Target, an anti-sigma factor antagonist from Chloroflexota (the sequence may be one domain of it): MIDIQISNMEKATLVEVSGRIDSSNADQLGSALTGTVSNGQTQIVLDLSAVEYMSSAGLREIVSVYRKLEAASGDLRIAQPSVRVMDVLEMSGLDTMLQIYPTQVDALGSD

Starting design, an 80-residue minibinder: ESELARALVEAAKKIVEESKDGADAVEVPLDGGDVIFLYYSSKRGRVVAFIDVDDDDDDIEVVSEEDRAAVLALIQRLRQ

Predicted starting complex, target first:
């Protein structure tokens, strides 16, 4: 189960996720992120501080939104991934493409 | 040659062939139902790769940094 909170900020959209991202809920995450991009928001901060775990399904959805943002000349920033989530990002190599920040404030202020 | 190595080469070739139509991510099946996922960003010059394990939706297996680097080099060579 995951909860998703979306907040429009002045220069970015903040997406805060909590829980465990797995195959049962990854499409909920993907729909929220894709919906943000479809509404014209090209600067997304994804805060993962409350995410305990992320499966392959979650990875695929993050790659999917990254591809859309790259095509739209936008930006995907990750804030506060846990050690477990960071490990998953590193295992796939996705960490080499993403901007990852230790705090939400850093991610929101890095324009 | 291992099955993983052959599948990574196949994935690299599919990326290059399908990039003509704008595609940049592919899946290549392995024996037993596992799948290699490969995404290539030409803008960044980097790849994402992992093995999506069948029968366990929550697990991935690692495609090593060495194999990701080799796949990237192959993609770049084939695009020349």
């Amino acid at each position: 189960m995951i909860d998703i909170q979306i907040s429009n900020m002045e220069k970015a959209t903040l997406v805060e996720v909590s829980g465990r991202i797995d195959s049962s809920n990854a499409d909920q995450l993907g729909s929220a992120l894709t919906g943000t991009v479809s509404n014209g928001q090209t600067q997304i901060v994804l805060d993962l501080s409350a995410v305990e775990y992320m499966s392959s399904a979650g990875l695929r959805e993050i790659v999917s939104v990254y591809r859309k943002l790259e095509a739209a000349s936008g930006d995907l920033r990750i804030a506060q991934p846990s050690v477990r989530v960071m490990d998953v990002l590193e295992m796939s190599g996705l960490d080499t493409m993403l901007q990852i920040y230790p705090t939400q404030v850093d991610a929101l202020g890095s324009d | 040659e291992s099955e993983l190595a052959r599948a990574l080469v196949e994935a690299a070739k599919k990326i290059v062939e399908e990039s003509k139509d704008g595609a940049d991510a592919v899946e290549v099946p392995l024996d037993g139902g596992d799948v290699i996922f490969l995404y290539y960003s030409s803008k960044r010059g980097r790849v994402v790769a992992f093995i999506d394990v069948d029968d366990d939706d929550d697990d991935i297996e690692v495609v090593s940094e060495e194999d990701r680097a080799a796949v990237l080099a192959l993609i770049q060579r084939l695009r020349q």

Every structure and every effect on binding described here is computed from models, and none has been tested in the laboratory.

### Step 1: K43R

The starting design is the first incumbent. Its K43 sits in the loop after the second strand, where it lies against target E70. The replacement keeps the positive charge but has a larger, flatter end group.

Predicted binding is far weaker, and the incumbent stays. The model finds no clear placement for R43. Since both side chains are positive and could suit the acidic E70, charge does not explain the drop, and the contacts offer no other reason.

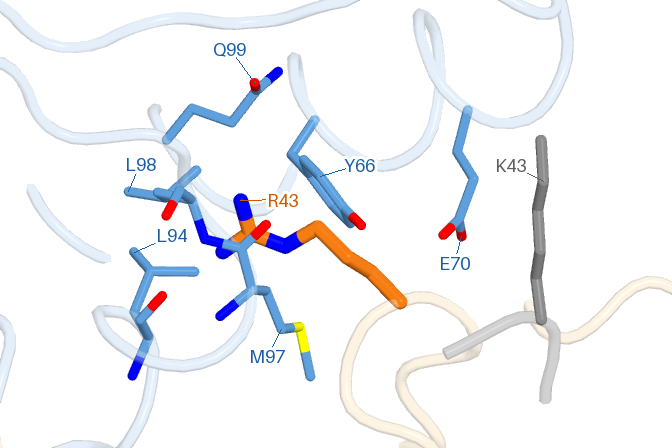
K43R near target E70, Y66 and M97, with the old side chain in gray, the new one in orange and the target's residues in blue. Throughout, dashed lines are the polar contacts of just the one model drawn; only those that persist from model to model count as bonds in the text.

### Step 2: R46N

R46 is on the binder's third strand, where its long side chain rests on target M97. Asparagine is shorter and uncharged, but still polar.

This time predicted binding is about level, and the incumbent is kept. N46 hydrogen-bonds to target T96 in place of the contact with M97. One polar contact has probably made up for the lost one, which suggests that a positive charge is not essential here.

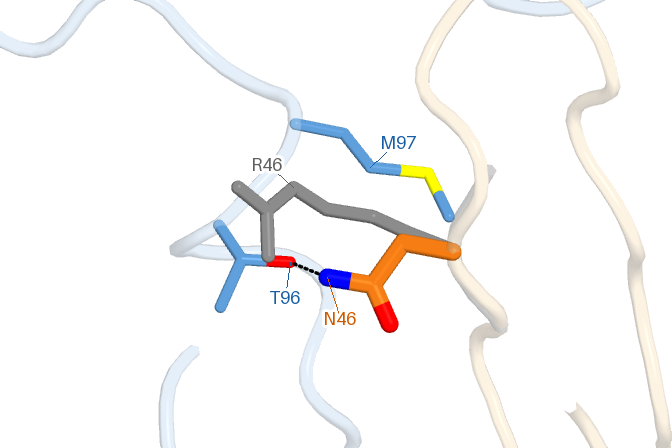
R46N beside target T96 and M97.

### Step 3: S41R + V48I + A49H

Three strand positions change together. S41 hydrogen-bonds to target E70 and touches M97. V48 sits against target S92, L94 and M97. A49 pairs backbone to backbone with target S92. The replacements are all larger.

The incumbent survives, because predicted binding is far weaker. None of the three new side chains settles into a reliable position. Added bulk at a close-fitting surface is a plausible cause, but the step cannot say which replacement does the harm.

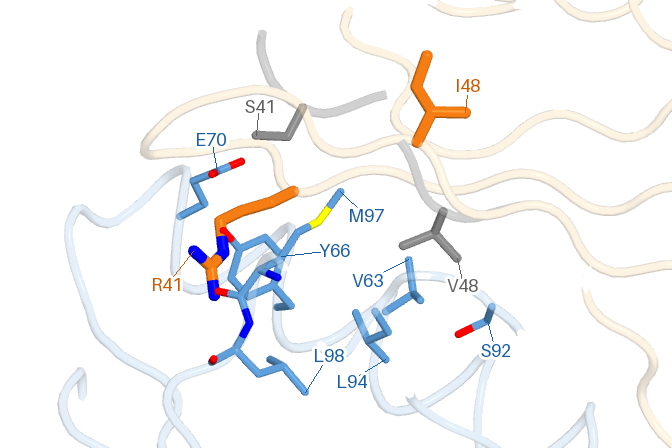
S41R and V48I, with target E70, S92, L94 and M97 among the residues drawn.

### Step 4: V47L + V48I + F50G

All three positions are on the third strand. V47 makes only light contact with target S92, G93 and M97, while V48 lies against S92, L94 and M97. F50 covers target L59 and S92 with its aromatic ring, and glycine has no side chain to do so.

Predicted binding is again far weaker, so nothing is carried forward. The replacements have no dependable modelled position. Losing the ring over L59 may well contribute, though the other two changes cannot be cleared.

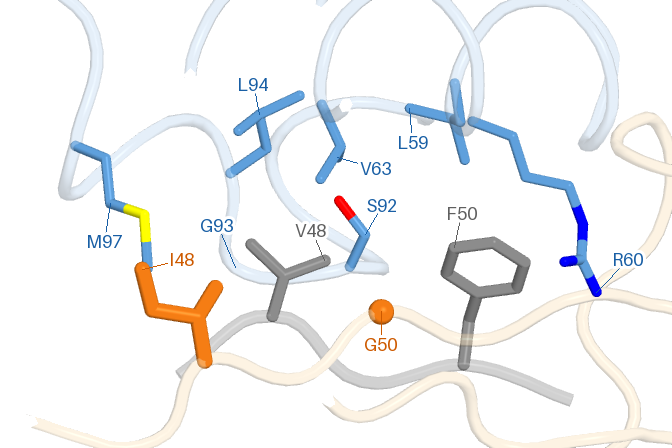
V48I and F50G, with target L59, S92, L94 and M97 among the residues drawn.

### Step 5: D52E + D58G + R68K

D52, on the third strand, hydrogen-bonds to target S56 and forms a salt bridge with target R60. D58, in the following loop, touches target Y53. R68, on the second helix, rests on S92 and its side chain hydrogen-bonds to the backbone of M91. Two replacements preserve charge; D58G removes it.

The result is far weaker predicted binding, and the incumbent remains. No trustworthy placement emerges for any of the three. The contacts do not explain why, and the blame cannot be divided.

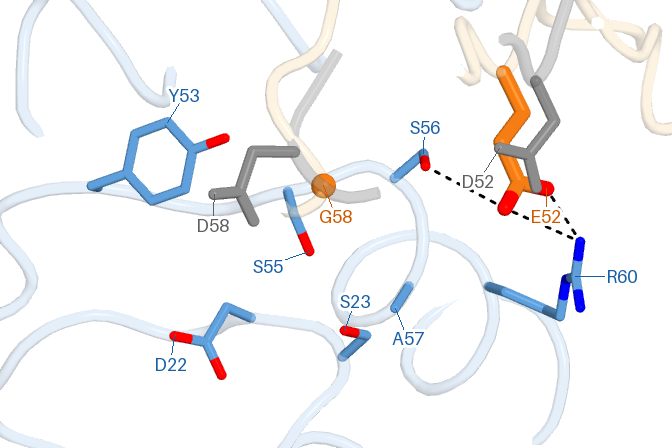
D52E and D58G, with target D22, Y53, S56 and R60 among the residues drawn.

### Step 6: K14R + D24A + L30F + A49P

K14, on the first helix, and L30, on the first strand, have no steady contact with the target. D24, also on the first strand, forms a salt bridge with target R67. A49 shares a backbone-to-backbone hydrogen bond with target S92.

With all four replaced, predicted binding falls a long way, and the incumbent holds. The new residues lack a clear modelled position. Proline generally fits poorly within a strand, so A49P is a reasonable suspect, but only a suspect.

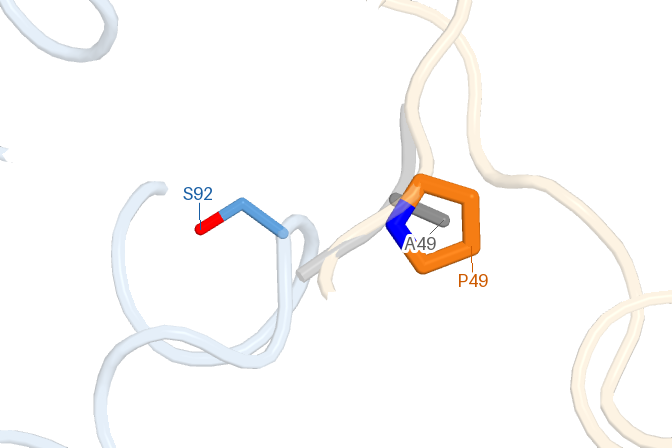
A49P beside target S92.

### Step 7: R46Y

Position 46 is tried again, alone. The incumbent's R46 still lies along target M97; tyrosine would put a bulky aromatic ring there.

Predicted binding is far weaker, and the incumbent stays. The binder shifts on the target, Y46 finds no steady contact, and binder S41 loses its touch on M97. A rigid ring may be harder to accommodate here than a flexible or small polar side chain.

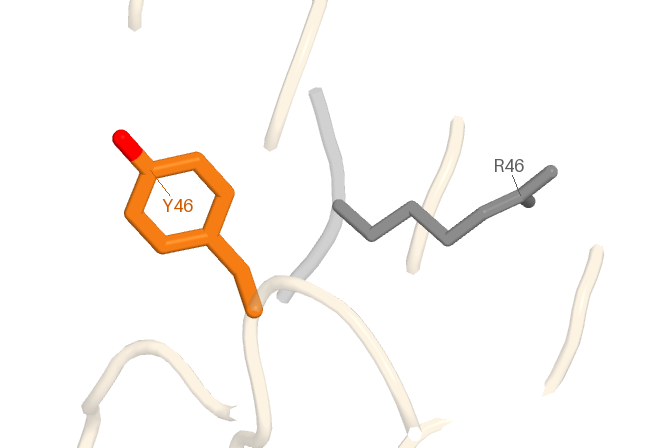
R46Y, with the old binder laid onto the new pose; no target residue is close enough to be drawn.

### Step 8: V48L

V48 now changes by itself. It sits against target S92, L94 and M97, and leucine is just as greasy but one carbon larger.

Small as the change looks, predicted binding is far weaker, and V48 is retained. L48 has no reliable placement. Because the greasy character is unchanged, size or shape is the likelier problem.

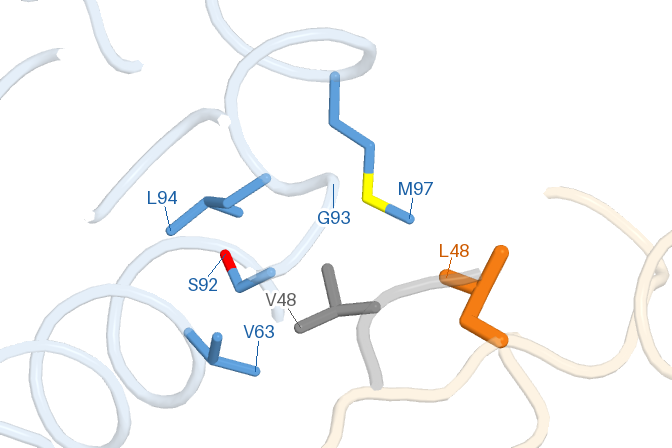
V48L, with target S92, G93, L94 and M97 among the residues drawn.

### Step 9: D24A + E27T + I60V

On the first strand, D24 bridges to target R67 and E27 to target R60. I60, in the loop after the third strand, rests on target S56 and M91. The step removes two negative charges and trims one greasy side chain.

Predicted binding is weaker, though not drastically, and the incumbent is kept. A24 and T27 only graze their arginines. V60 moves onto S55, S56 and L59, while binder F50 adds contacts with S56 and R60. Losing two acids that face arginines is a likely cost, but the step does not separate them.

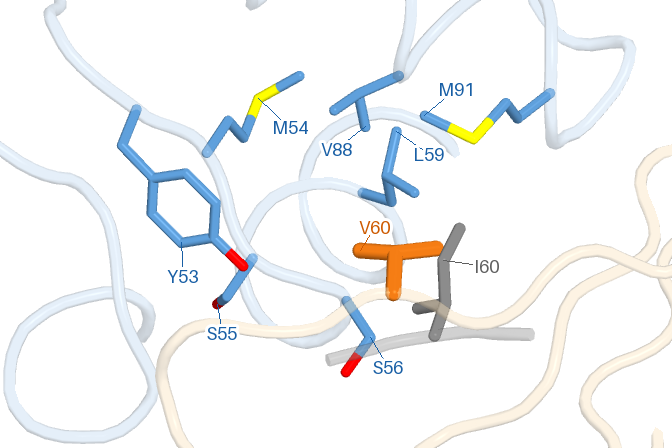
I60V, with target S55, S56, L59 and M91 among the residues drawn.

### Step 10: K20G + Y39M + F50W + D57E

K20, in a loop, has no steady contact. Y39, on the second strand, lies over target V63, Y66, R67 and M97 and hydrogen-bonds to E70. F50 covers L59 and S92. D57, in a loop, hydrogen-bonds to target S23.

Predicted binding is stronger, and the four replacements together form the new incumbent. M39 gives up the bond to E70 but keeps the other contacts. W50 reaches R60 and V63 as well as L59 and S92, and E57 makes a backbone hydrogen bond to S56. Binder A23 gains backbone bonds to R67 and E70, while D24 loses its salt bridge. Tryptophan's larger aromatic surface may help, but no replacement is isolated.

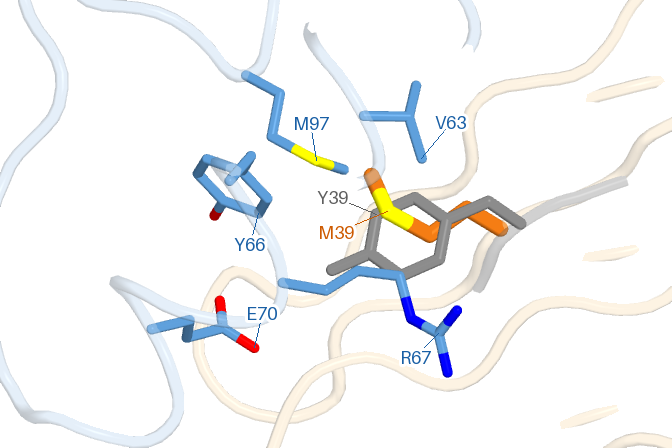
Y39M, with target V63, Y66, R67, E70 and M97.

### Step 11: F37H

F37 is on the second strand, where it rests against target V63. Histidine keeps an aromatic ring but is smaller and more polar.

There is no real change in predicted binding, and the incumbent keeps F37. H37 lies against target R60 instead. Elsewhere, binder K43 bonds to the backbone of E70 and W50 to S56. These gains may offset the lost greasy contact.

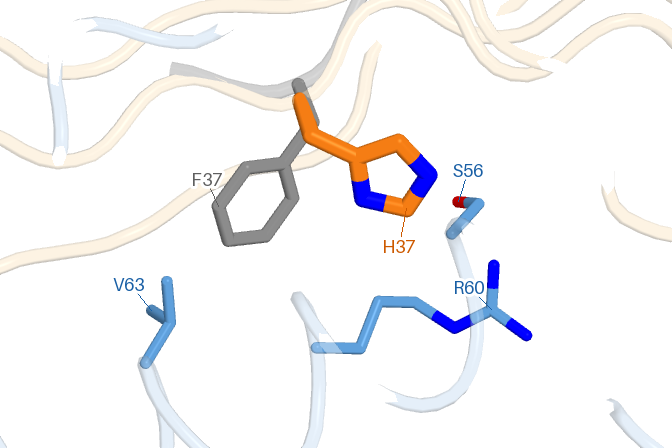
F37H beside target R60, V63 and S56.

### Step 12: K43R + V48D + W50Y + D52E

K43 touches target E70, and V48 lies against S92, L94 and M97. W50 spans L59, R60, V63 and S92, while D52 bonds to S56 and bridges to R60. Among the replacements, V48D stands out for placing a charge against a largely greasy patch.

The incumbent is untouched: predicted binding is far weaker, with no clear position for any new side chain. The buried charge is a plausible cause, though four changes at once leave it unproven.

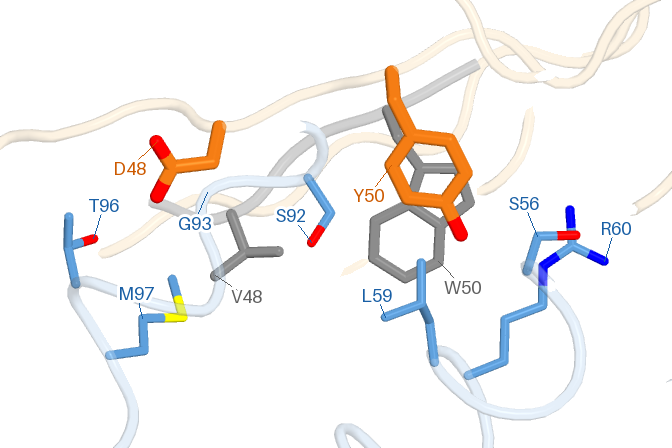
V48D and W50Y, with target L59, R60, S92 and M97 among the residues drawn.

### Step 13: R44K + G45Q + A49V

R44, in the loop after the second strand, hydrogen-bonds to target Y66. G45, beginning the third strand, has no steady contact. A49 keeps its backbone pairing with target S92.

Predicted binding is about the same, so the incumbent does not change. K44 rests on Y66 and M97, and its side chain bonds to the backbone of M97. Q45 adds no steady contact, and V49 preserves the pairing with S92. Keeping a long, positive side chain at position 44 may explain why little is lost.

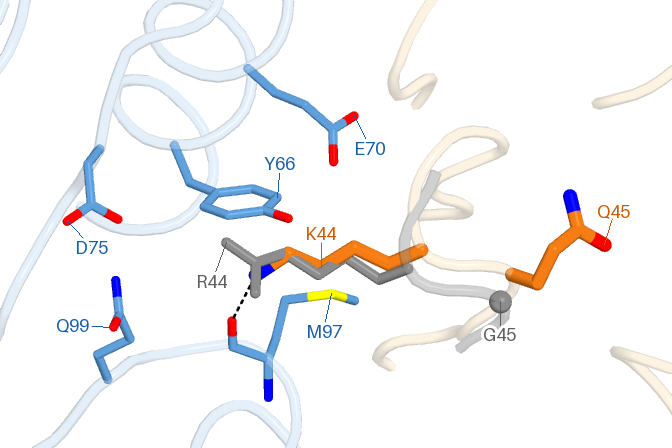
R44K and G45Q, with target Y66, E70 and M97 among the residues drawn.

### Step 14: D58G

D58 is in the loop after the third strand. Its side chain hydrogen-bonds to target S23 and S55 but also lies close to target D22, another negative charge. Its backbone pairs with that of target S56. Glycine removes the whole side chain.

Predicted binding is stronger, and D58G joins the incumbent. G58 keeps the backbone pairing with S56, binder E57 gains a backbone hydrogen bond to Y53, and E27 now rests on R60. Relief from the repulsion near D22 is the likely benefit, apparently outweighing the lost bonds.

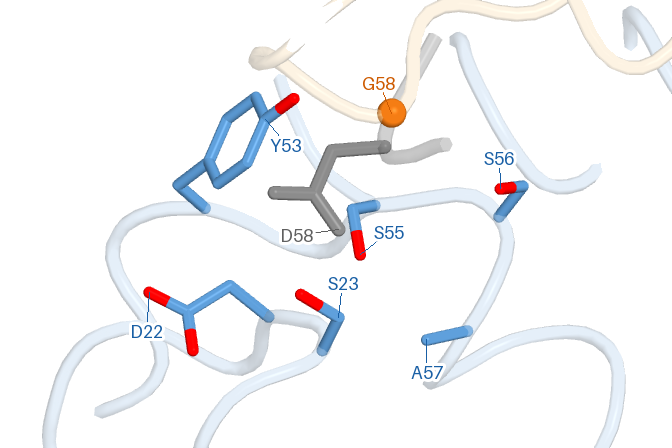
D58G, with target D22, S23, Y53, S55 and S56 among the residues drawn.

### Step 15: K43R + R46K + I60V

K43 touches target E70 and its side chain bonds to that residue's backbone. R46 rests on M97, and I60 covers S56, L59 and M91. Each replacement is a close chemical relative.

Predicted binding barely differs, and the incumbent remains. R43 and V60 repeat the old contacts, while K46 swaps M97 for a bond to the backbone of T96. Similar chemistry probably explains the level result. K43R, so costly in the starting design, is tolerated in this company.

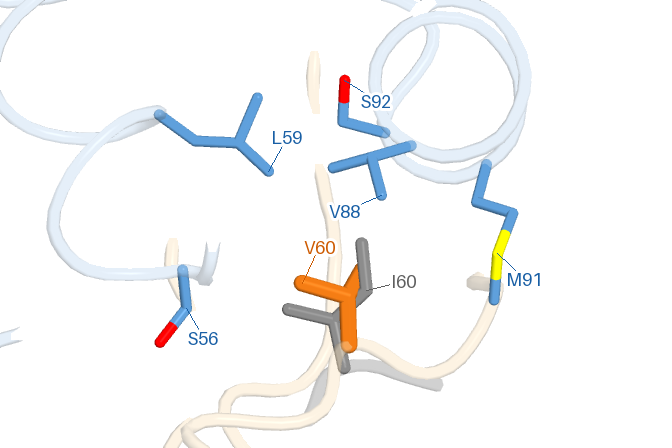
I60V, with target S56, L59 and M91 among the residues drawn.

### Step 16: R44D + V48L + W50F + D52G

R44 bonds to target Y66 and rests on M97. V48 contacts S92, L94 and M97, W50 covers L59, R60, V63 and S92, and D52 bridges to R60. The step reverses one charge, removes another and alters two greasy contacts.

Predicted binding is far weaker, and all four old residues are kept. The binder shifts: D44 and G52 have no steady contact, L48 touches only G93 and M97, and F50 only M91 and S92. Losing the acid opposite R60 may contribute, but the bundle hides each share.

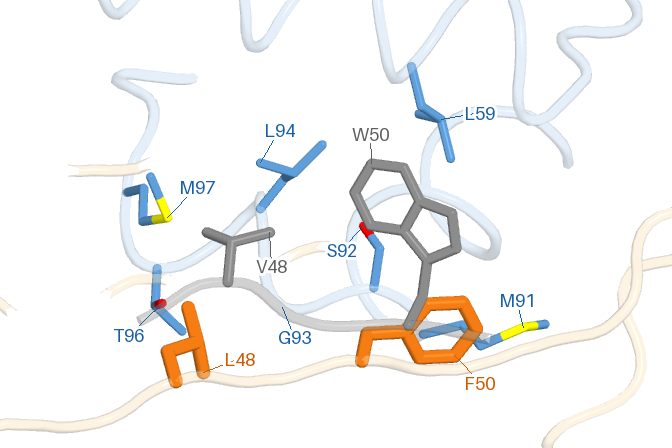
V48L and W50F, with target L59, S92, L94 and M97 among the residues drawn.

### Step 17: D24Q + R44H + D52S

D24 now only grazes target R67. R44 bonds to Y66 and lies against M97, and D52 bridges to R60. Both acids become neutral, and histidine is shorter than arginine.

The incumbent is retained, since predicted binding is far weaker. The replacements have no dependable placement. Removing the charge that pairs with R60 is a likely factor, though not an isolated one.

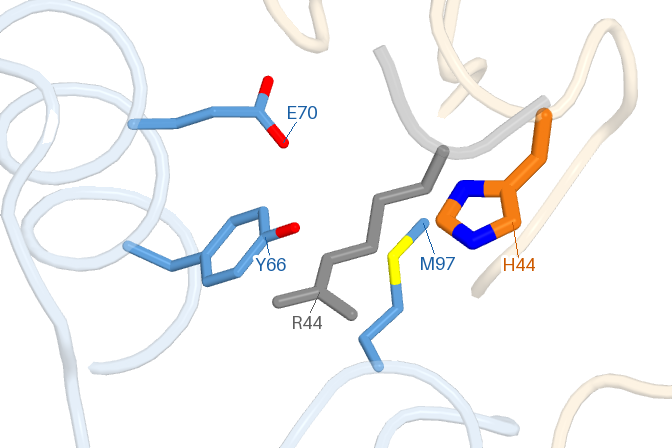
R44H, with target Y66, E70 and M97.

### Step 18: D24A + D52E + V62P

D24 still only grazes target R67, D52 bridges to R60, and V62, in the loop before the second helix, rests on M91. D52E keeps its charge on a longer side chain.

Predicted binding is stronger, and all three replacements enter the incumbent. E52 keeps the bridge to R60 and also lies against S56, while P62 stays on M91. Binder E18 now bridges to R67, though A49 loses its backbone pairing with S92. The longer acid's extra contact may help; the separate contributions remain unknown.

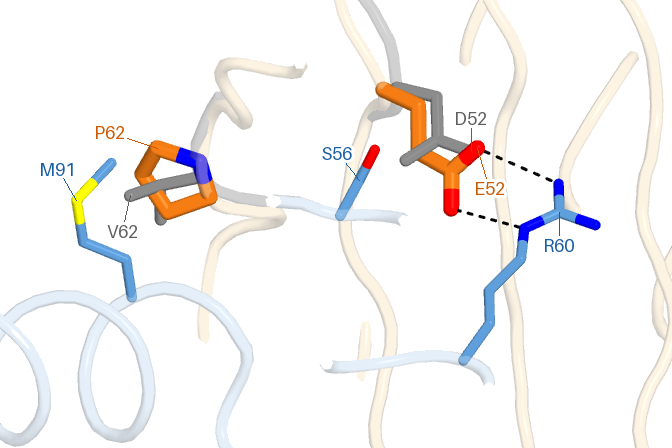
D52E and V62P beside target S56, R60 and M91.

### The final design

The last incumbent is the overall best, with far stronger predicted binding than the starting design. It carries K20G + D24A + Y39M + F50W + D52E + D57E + D58G + V62P.

Final design: ESELARALVEAAKKIVEESGDGAAAVEVPLDGGDVIFLMYSSKRGRVVAWIEVDDDEGDIEPVSEEDRAAVLALIQRLRQ

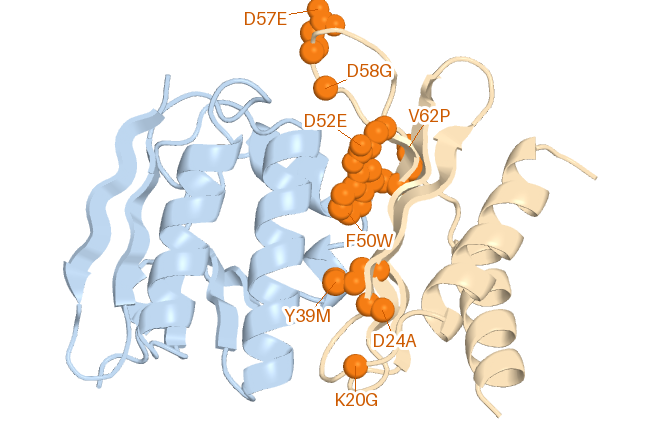
The whole final complex, with the target in pale blue, the binder in pale orange and the side chains that differ from the start as orange spheres.

### What this target wants from a binder

The predictions favor a greasy center that fits closely. Binder M39, V48 and W50 cover target V63, L59, L94 and M97, with I60 and P62 around M91. Position 48 is the strictest: leucine alone is far weaker, and isoleucine and aspartate appear only in far weaker bundles. At position 50, a broad aromatic ring looks best, although tryptophan's benefit was never isolated.

Around that center, acids should face the target's arginines. Either aspartate or glutamate can serve at position 52, opposite R60, while glycine and serine appear only in far weaker bundles. E27 also bridges to R60. D24 seems dispensable once E18 bridges to R67, but its removal also features in losing bundles.

On the opposite edge, near E70, Y66 and M97, the predictions support lysine at 43 and arginine or lysine at 44. K43R depends on the surrounding design. Position 46 accepts arginine, asparagine or lysine, but not tyrosine.

Near target D22, avoid another negative charge: D58G alone strengthens predicted binding, despite failing earlier in a bundle. Position 49 tolerates alanine or valine, whereas histidine and proline occur only in losing bundles. Position 37 is more forgiving, as phenylalanine and histidine come out level. R68K was tried only once, in company, so its effect remains open.